The target was an allene oxide cyclase barrel-like domain-containing protein from Actinomycetes, and the sequence used may be just one domain of it. The site was a patch of strands and neighbouring loops, and the binder was a 112-residue nanobody. All structures here were predicted by computer, and every effect was calculated at the modelled interface rather than measured.

Target sequence: MNTATAITLEDIKEICHTTIVFGGKPESGEGAQFGVNLGSSVEFEDELYDADGTQIGTATGTSVIFARPDGTIMQIVSARDDYADGSVTWSGTYTMFPVTEPKSVPAHGISGRYHGLAGTRTFQLLDRPDPETSLIKSSLVLNG

Starting nanobody: EVQLVESGGGLVQAGGSLRLSCVASGIISSFNAIAWYRQPPGNERDWVATIFNGNTTYADSVKGRFTVSRDNAKNTLYLQMNSLEPEDTATYYCWDEWRFIWGQGTLVTVSS

Structure prediction before any mutation:
């Protein structure tokens, strides 16, 4: 059996919980409130569920918001998925806006059945029910 | 309760200009990341532009023709549309990236 050629996890329901670690500042003006800005660093701890609603793992990581000289707003992410059968890291940069556009970064298996595999982690913001919680649809595709 | 209200749409000839407005009710400081979208007849909503922290980004189809600006004193976001083409015909929506809230839309029709 050649199982090392591909592993695909599709339609992952990811519930993302964020904490601002650095650079969160209120906007200026009347009724200023706490939010993220250029240079903000956030940590996240996400629950990962399959299509049936069963938790299959967690994702933990950090991200930073920055701007290119041409004004394009970017995020850089560094993260790890932990599943019952192994772990995967994923990291990279992507354009932040529009926030609802699917984003993709390189992924690498570091243990278990994912060990030595490489590919892509994709995620798409679907909703933000409160300032610290995001609902995300994601997928993981790894190849030998 | 926060609401976004668009205005300024109408009929314009190709090559013309319009300025749309998006006024937010409620907390002014929540205007951190606001976008314009448009929905052409019979199509899905397409992203047009976003202003975030004073920086603006635009879809390729509108770069150089459309400009987003903000008037914080009036809690208003503007979309200045120049060199309009018939393909710009759409209902234009204001979108709060932070709260995931849409406005009601304002129709822009560009005739040839």
């Amino acid at each position: 059996m050649n199982t090392a050629t591909a592993i695909t996890l599709e339609d992952i329901k990811e519930i993302c919980h964020t904490t601002i670690v650095f650079g969160g500042k209120p906007e200026s003006g009347e009724g200023a409130q706490f939010g993220v800005n250029l240079g903000s660093s956030v940590e996240f701890e996400d629950e990962l569920y399959d299509a049936d609603g069963t938790q299959i793992g967690t994702a933990t990581g950090t991200s930073v918001i920055f701007a290119r000289p041409d004004g394009t707003i970017m995020q850089i992410v560094s993260a790890r998925d932990d599943y019952a059968d192994g772990s995967v890291t994923w990291s990279g940069t992507y354009t932040m806006f529009p926030v609802t556009e699917p984003k993709s970064v390189p992924a690498h298996g570091i243990s278990g059945r994912y060990h030595g595999l490489a590919g892509t982690r994709t995620f798409q913001l679907l909703d933000r029910p409160d300032p610290e919680t995001s609902l995300i649809k994601s997928s993981l595709v790894l190849n030998g | 309760e926060v609401q976004l209200v668009e205005s300024g749409g109408g009929l314009v000839q190709a090559g013309g200009s319009l300025r749309l407005s998006c006024v937010a009710s409620g907390i002014i400081s929540s205007f951190n990341a606001i976008a314009w979208y448009r929905q052409p007849p019979g199509n899905e909503r397409d992203w047009v532009a976003t202003i975030f922290n004073g920086n603006t980004t635009y879809a390729d189809s509108v770069k150089g023709r459309f400009t987003v600006s903000r008037d914080n004193a009036k809690n208003t976001l503007y979309l200045q549309m120049n060199s309009l083409e018939p393909e710009d015909t759409a209902t234009y929506y204001c979108w709060d990236e932070w709260r995931f809230i849409w406005g009601q839309g304002t129709l822009v029709t560009v005739s040839s």

Residues are numbered sequentially along each chain, not by an antibody scheme. At the start, the nanobody's A33, W47, T50 and F52 gathered around target F97, while its CDR2 loop reached target N37, L38 and I73. In CDR3, F100 lay against target T100 and L125 to R128. Each design was made from, and compared with, the best design so far, and all swaps refer to the nanobody.

The first design, I28V/S29T in CDR1, was predicted to bind worse than the starting nanobody. The original residues only grazed target E27, E30 and Q33, and the new pair brushed Q33 alone. CDR3 actually gained contacts with target V99 and R128, so the contacts did not clearly explain the decline. Neither swap was kept.

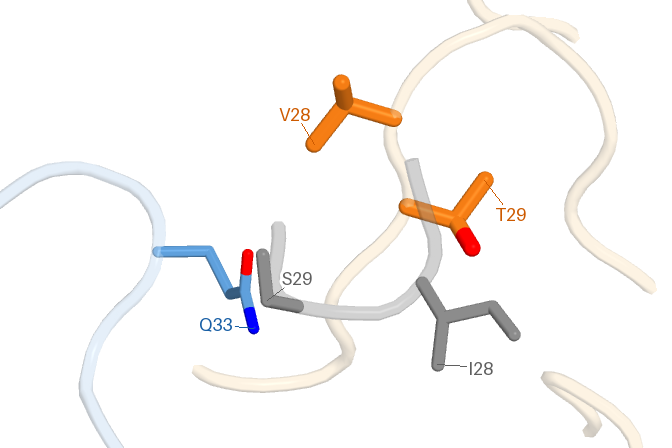
I28V/S29T near target Q33, with the old binder laid onto the new pose; in close-ups, old side chains are gray, new ones orange and target residues blue. The close-ups each come from a single predicted structure, whose polar contacts are dashed; the text follows the consensus of the predictions, so the two can differ.

N55H/W95F was expected to help. In CDR2, H55 rested on target I73 as the asparagine had. In CDR3, W95 had made no lasting contact, whereas the smaller F95 reached target T100. Nanobody N53 also gained a hydrogen bond to the backbone of target L38, although F100 lost touch with target R128. Either ring may have improved the fit, and both were carried forward in the new best design so far.

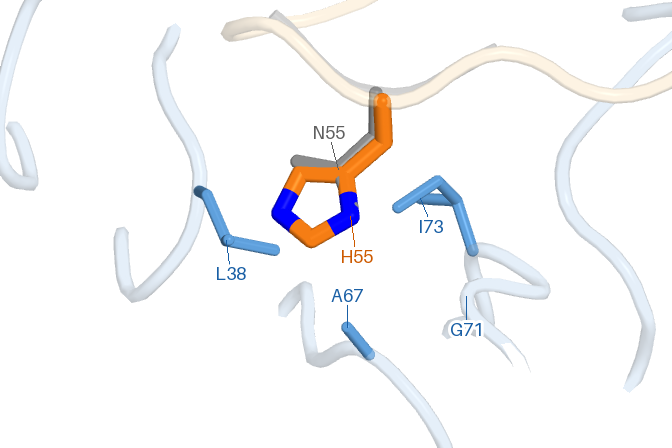
N55H with target L38, A67, G71 and I73.

With F95H/E97F, both in CDR3, binding was predicted to be much worse. Nanobody F95 had touched target T100, and E97 had lain against target F97 and V99, with hydrogen bonds involving target V99 and R128. The variant could not be placed reliably on the target, so there were no new contacts to interpret. The pair was dropped.

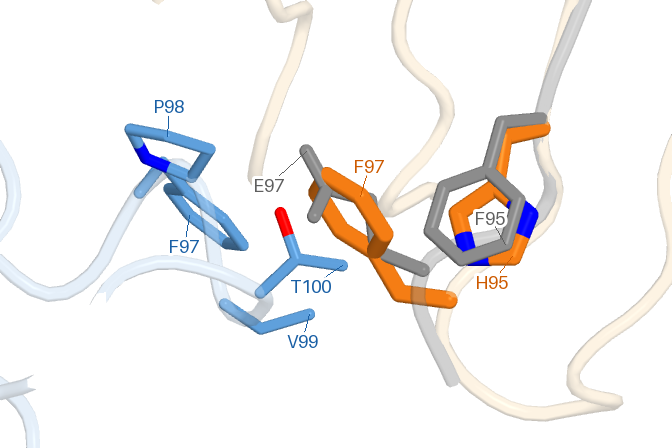
F95H/E97F laid onto the earlier design's pose, with target F97, P98, V99 and T100.

F52N/R99Q was predicted to be severely damaging. The ring of F52 in CDR2 had spanned target N37, L38, I65, I73 and F97, but the small, polar asparagine kept only F97. In CDR3, Q99 touched target F34 just as the arginine had. The nanobody shifted, and its N32 lost hydrogen bonds to target V36 and N37. Removing a ring from a largely hydrophobic surface seemed the likelier cause, though neither swap was tested alone. Both were discarded.

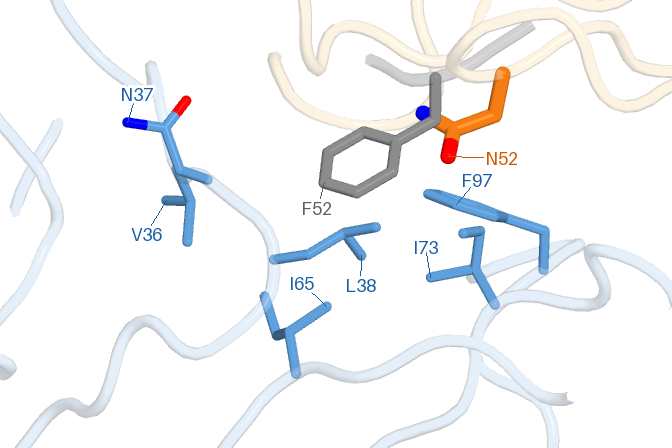
F52N with target V36, N37, L38, I65, I73 and F97.

The design carrying N53K/E97F was expected to bind far worse and was set aside. In CDR2, N53 had leaned on target L38 and hydrogen-bonded to the backbones of target K25 and L38, while E97 had sat beside target F97 and V99. Again no dependable pose emerged. Since E97F was common to both such cases, a rigid ring may have been too bulky there, although the lysine could also have contributed.

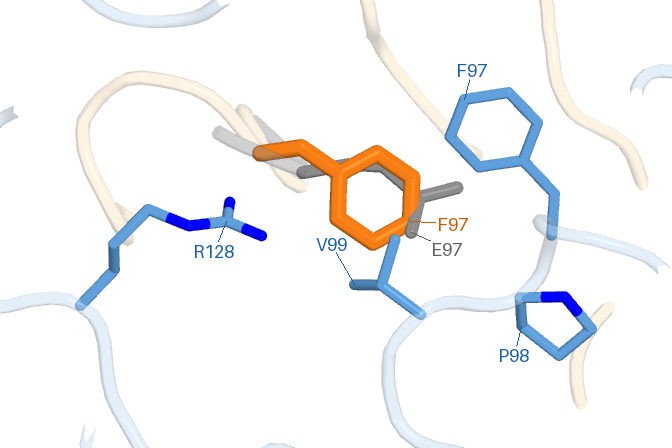
E97F laid onto the earlier design's pose, with target F97, P98, V99 and R128.

F100Y in CDR3 was predicted to be tolerated, leaving binding about the same. Tyrosine kept the phenylalanine's contacts with target T100, L125, L126 and D127, and added a hydrogen bond to the backbone of L126. That bond brought no clear gain, perhaps because burying a hydroxyl costs it its bonds to water. The best design so far retained phenylalanine.

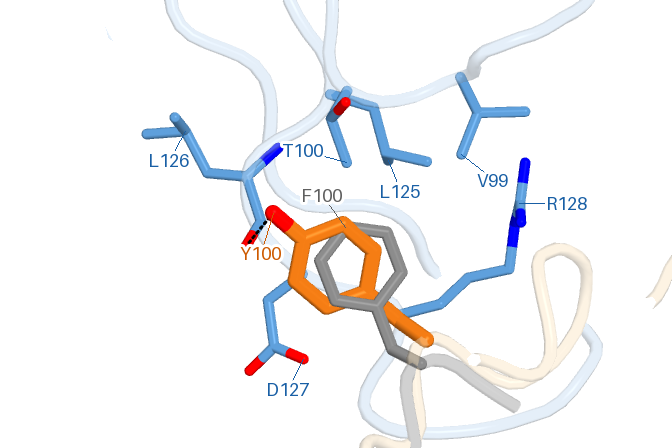
F100Y with target V99, T100 and L125 to R128.

Next came T57Q in CDR2, which was predicted to be advantageous. Threonine had made no persistent contact, but the longer glutamine lay against target T72 and I73 and hydrogen-bonded to the I73 backbone. An amide on a flexible arm is well suited to reaching a strand's exposed backbone, and this apparently outweighed a lost hydrogen bond between nanobody N32 and target N37. Q57 joined the best design so far.

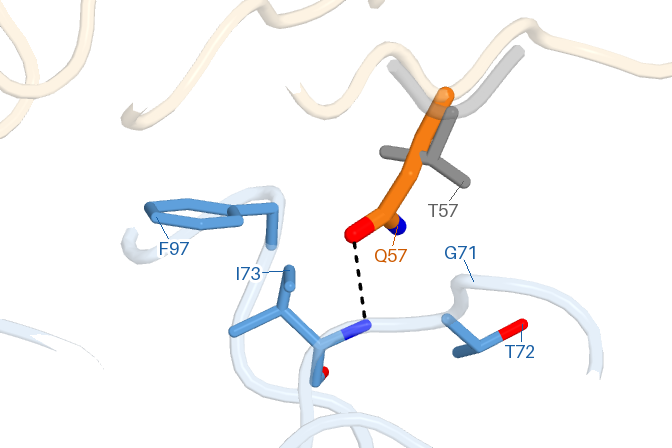
T57Q with target G71, T72, I73 and F97.

T50M, also in CDR2, was expected to hurt. Methionine touched target F97 as threonine had and reached nothing new, while nanobody W98 lost its contact with target I65. The longer side chain may have crowded a space that was already adequately filled. Threonine stayed.

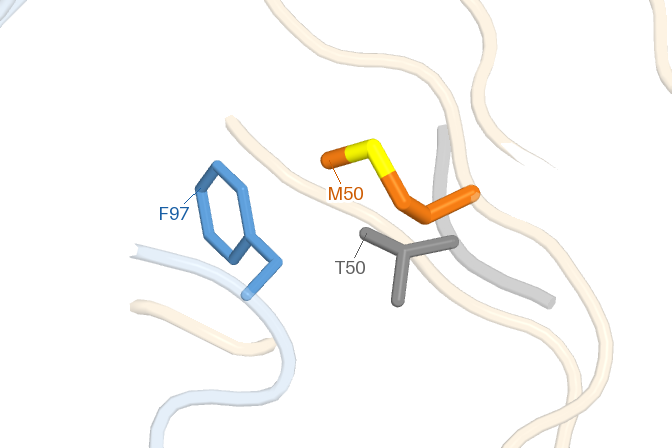
T50M with target F97.

The F100W design was predicted to bind better. Tryptophan held the phenylalanine's contacts with target T100 and L125 to D127, extended to V99 and R128, and hydrogen-bonded to the L126 backbone. Tyrosine had made a bond to that backbone without benefit, so the broader ring system probably made the difference. Elsewhere, CDR2 gained contacts with target V36 and N37, while CDR3 gave up a few, including that of F95 with target T100. This became the best design so far.

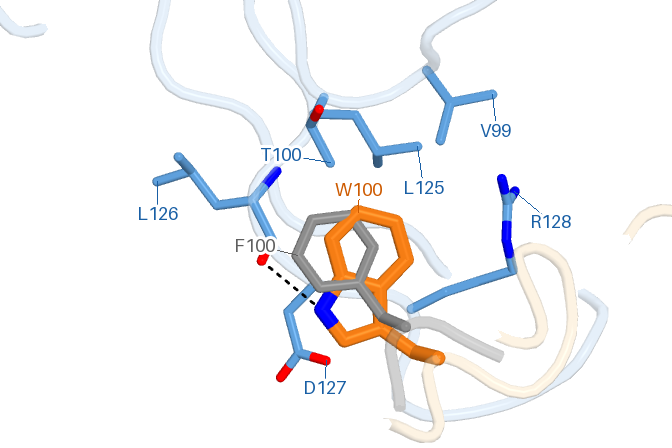
F100W with target V99, T100 and L125 to R128.

For F52L/E97F, the prediction was a large loss of binding. Nanobody F52 had covered target V36 to L38, I65, I73 and F97, and E97 had adjoined target F97 and V99. Like the other designs containing E97F, this one had no trustworthy pose. That deepened the suspicion of a ring at nanobody position 97, but left open whether leucine could replace F52. Neither swap was retained.

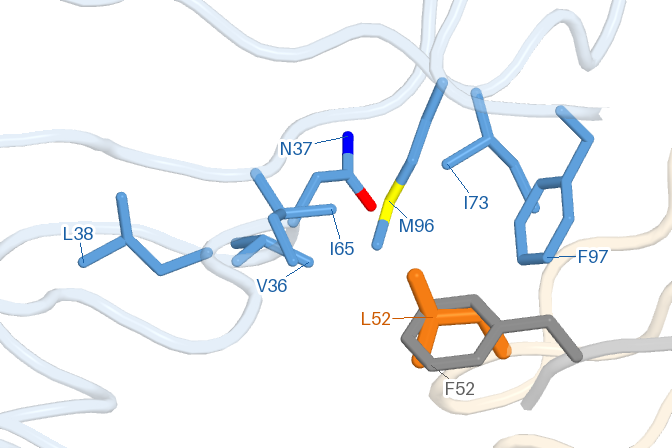
F52L with target V36, N37, L38, I65, I73, M96 and F97.

N53E/G54E in CDR2 was expected to make little difference. E53 preserved the asparagine's contacts with target N37 and L38, including the hydrogen bond to the L38 backbone, but not the one to target K25. The backbone of G54 had bonded to target E27, whereas E54 found no stable partner, and nanobody F52 slipped off target I65. These losses may have been mostly peripheral. With nothing gained, the best design so far was unchanged.

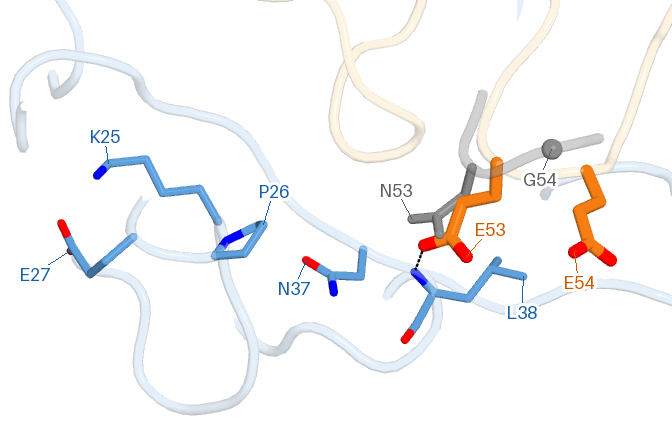
N53E/G54E with target K25, P26, E27, N37 and L38.

Combining H55Y with E97V was predicted to improve binding. H55 had touched target G71 and I73, and the larger tyrosine also reached L38 and A67. In CDR3, valine kept the glutamate's contacts with target F97 and V99 and its backbone hydrogen bond to R128. Nanobody Y37, W47 and W98 gained packing against the target, while CDR2 lost contacts with target E27, V36 and N37. Both wider aromatic coverage and removal of a charge from hydrophobic surroundings could have helped, and their shares could not be separated. Both swaps entered the best design so far.

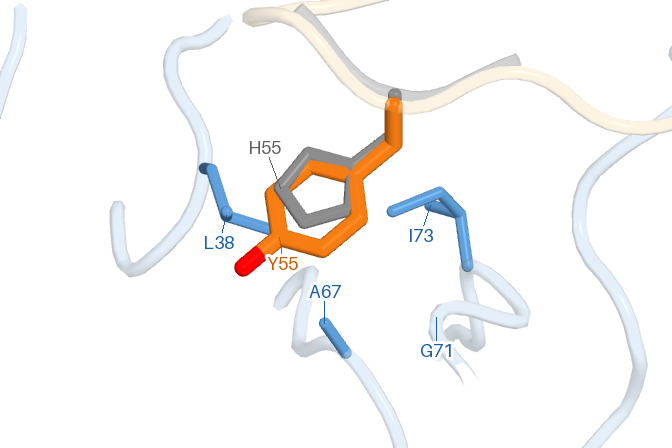
H55Y with target L38, A67, G71 and I73.

T50F was expected to hurt badly. The ring kept threonine's contact with target F97 and added I73, but nanobody W47 lost target F97 and Q57 lost its packing on target I73. Together with T50M, this suggested a tight space where extra bulk displaced useful neighbours. The swap was rejected.

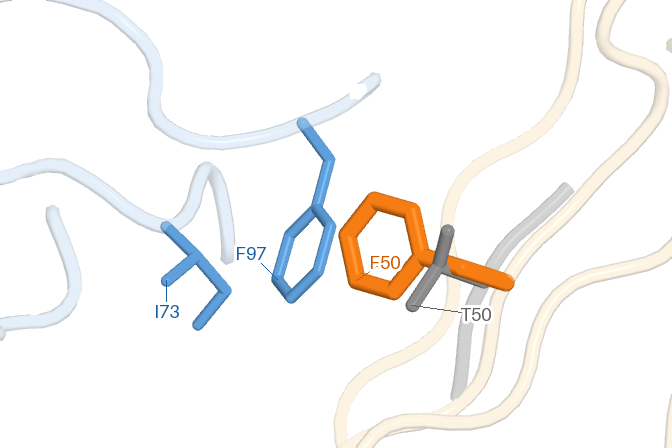
T50F with target I73 and F97.

Binding was predicted to be worse with A33F/N53G. In CDR1, alanine had touched target F97 and the new ring also reached M96, while in CDR2 glycine gave up the asparagine's contact with target L38. The pose moved: nanobody Q57 picked up target F97, but V97 lost it, and W98 left target I65 and M96. Crowding by the ring or a looser CDR2 could have been responsible. Neither swap went forward.

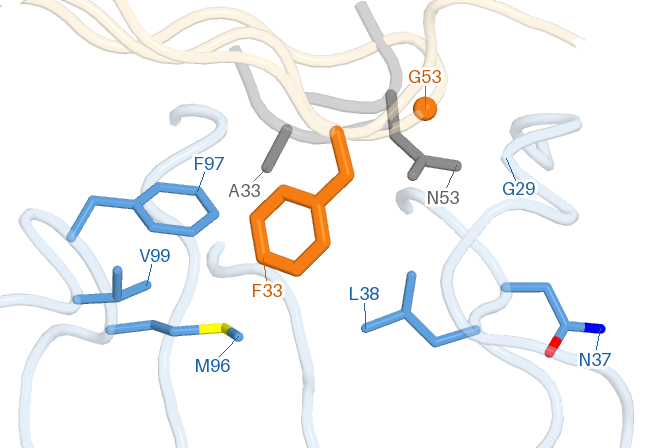
A33F/N53G with target G29, N37, L38, M96, F97 and V99.

F31G/Y55K was predicted to be highly damaging. F31 in CDR1 had rested on target N37, and Y55 had covered target L38, A67, G71 and I73. Neither replacement kept a lasting contact, and as the nanobody shifted, its W98 lost target V36 and I65. Glycine has no side chain to pack and a charged lysine is a poor match for a nonpolar patch, so both may have contributed. The pair was not kept.

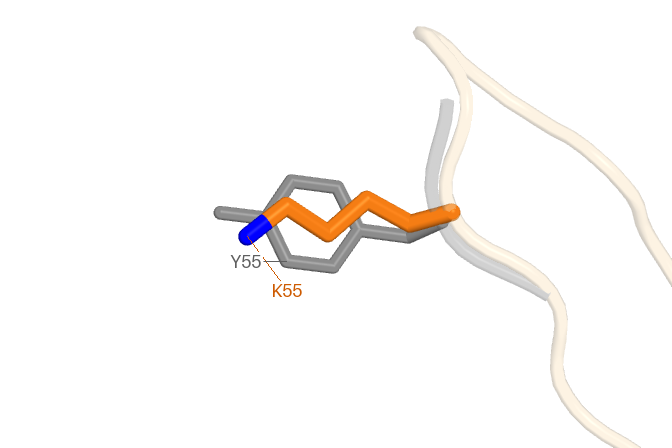
Y55K with the old binder laid onto the new pose and no target residue close enough to be drawn.

The best design overall came from the H55Y/E97V step and differed from the start by N55Y/T57Q/W95F/E97V/F100W. It was predicted to bind far better than the starting nanobody, with a confidently modelled interface.

Final nanobody: EVQLVESGGGLVQAGGSLRLSCVASGIISSFNAIAWYRQPPGNERDWVATIFNGYTQYADSVKGRFTVSRDNAKNTLYLQMNSLEPEDTATYYCFDVWRWIWGQGTLVTVSS

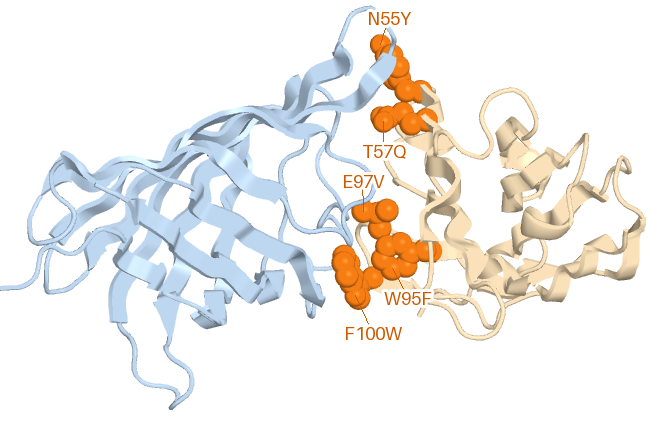
The whole final complex, with the target pale blue, the nanobody pale orange and side chains that differ from the start as orange spheres.

For this target, the predictions favored broad aromatic side chains over the hydrophobic surfaces on either side of target F97. Nanobody F52 and Y55 covered the patch around target L38 and I73, W98 spanned target F34 to V36, I65 and M96, and W100 lay along target L125 to R128. The clearest single gains came from tryptophan at nanobody position 100 and from a glutamine at 57 long enough to bond to the target's I73 backbone.

Around target F97 itself, the predictions favored compact side chains at nanobody positions 33, 50 and 97 (alanine, threonine and valine), supported by framework W47 and by Y37 bonding to target T100. They argued against extra bulk at position 50 and, on evidence from paired swaps only, against phenylalanine at 33 or 97 and against giving up the rings at 31, 52 and 55.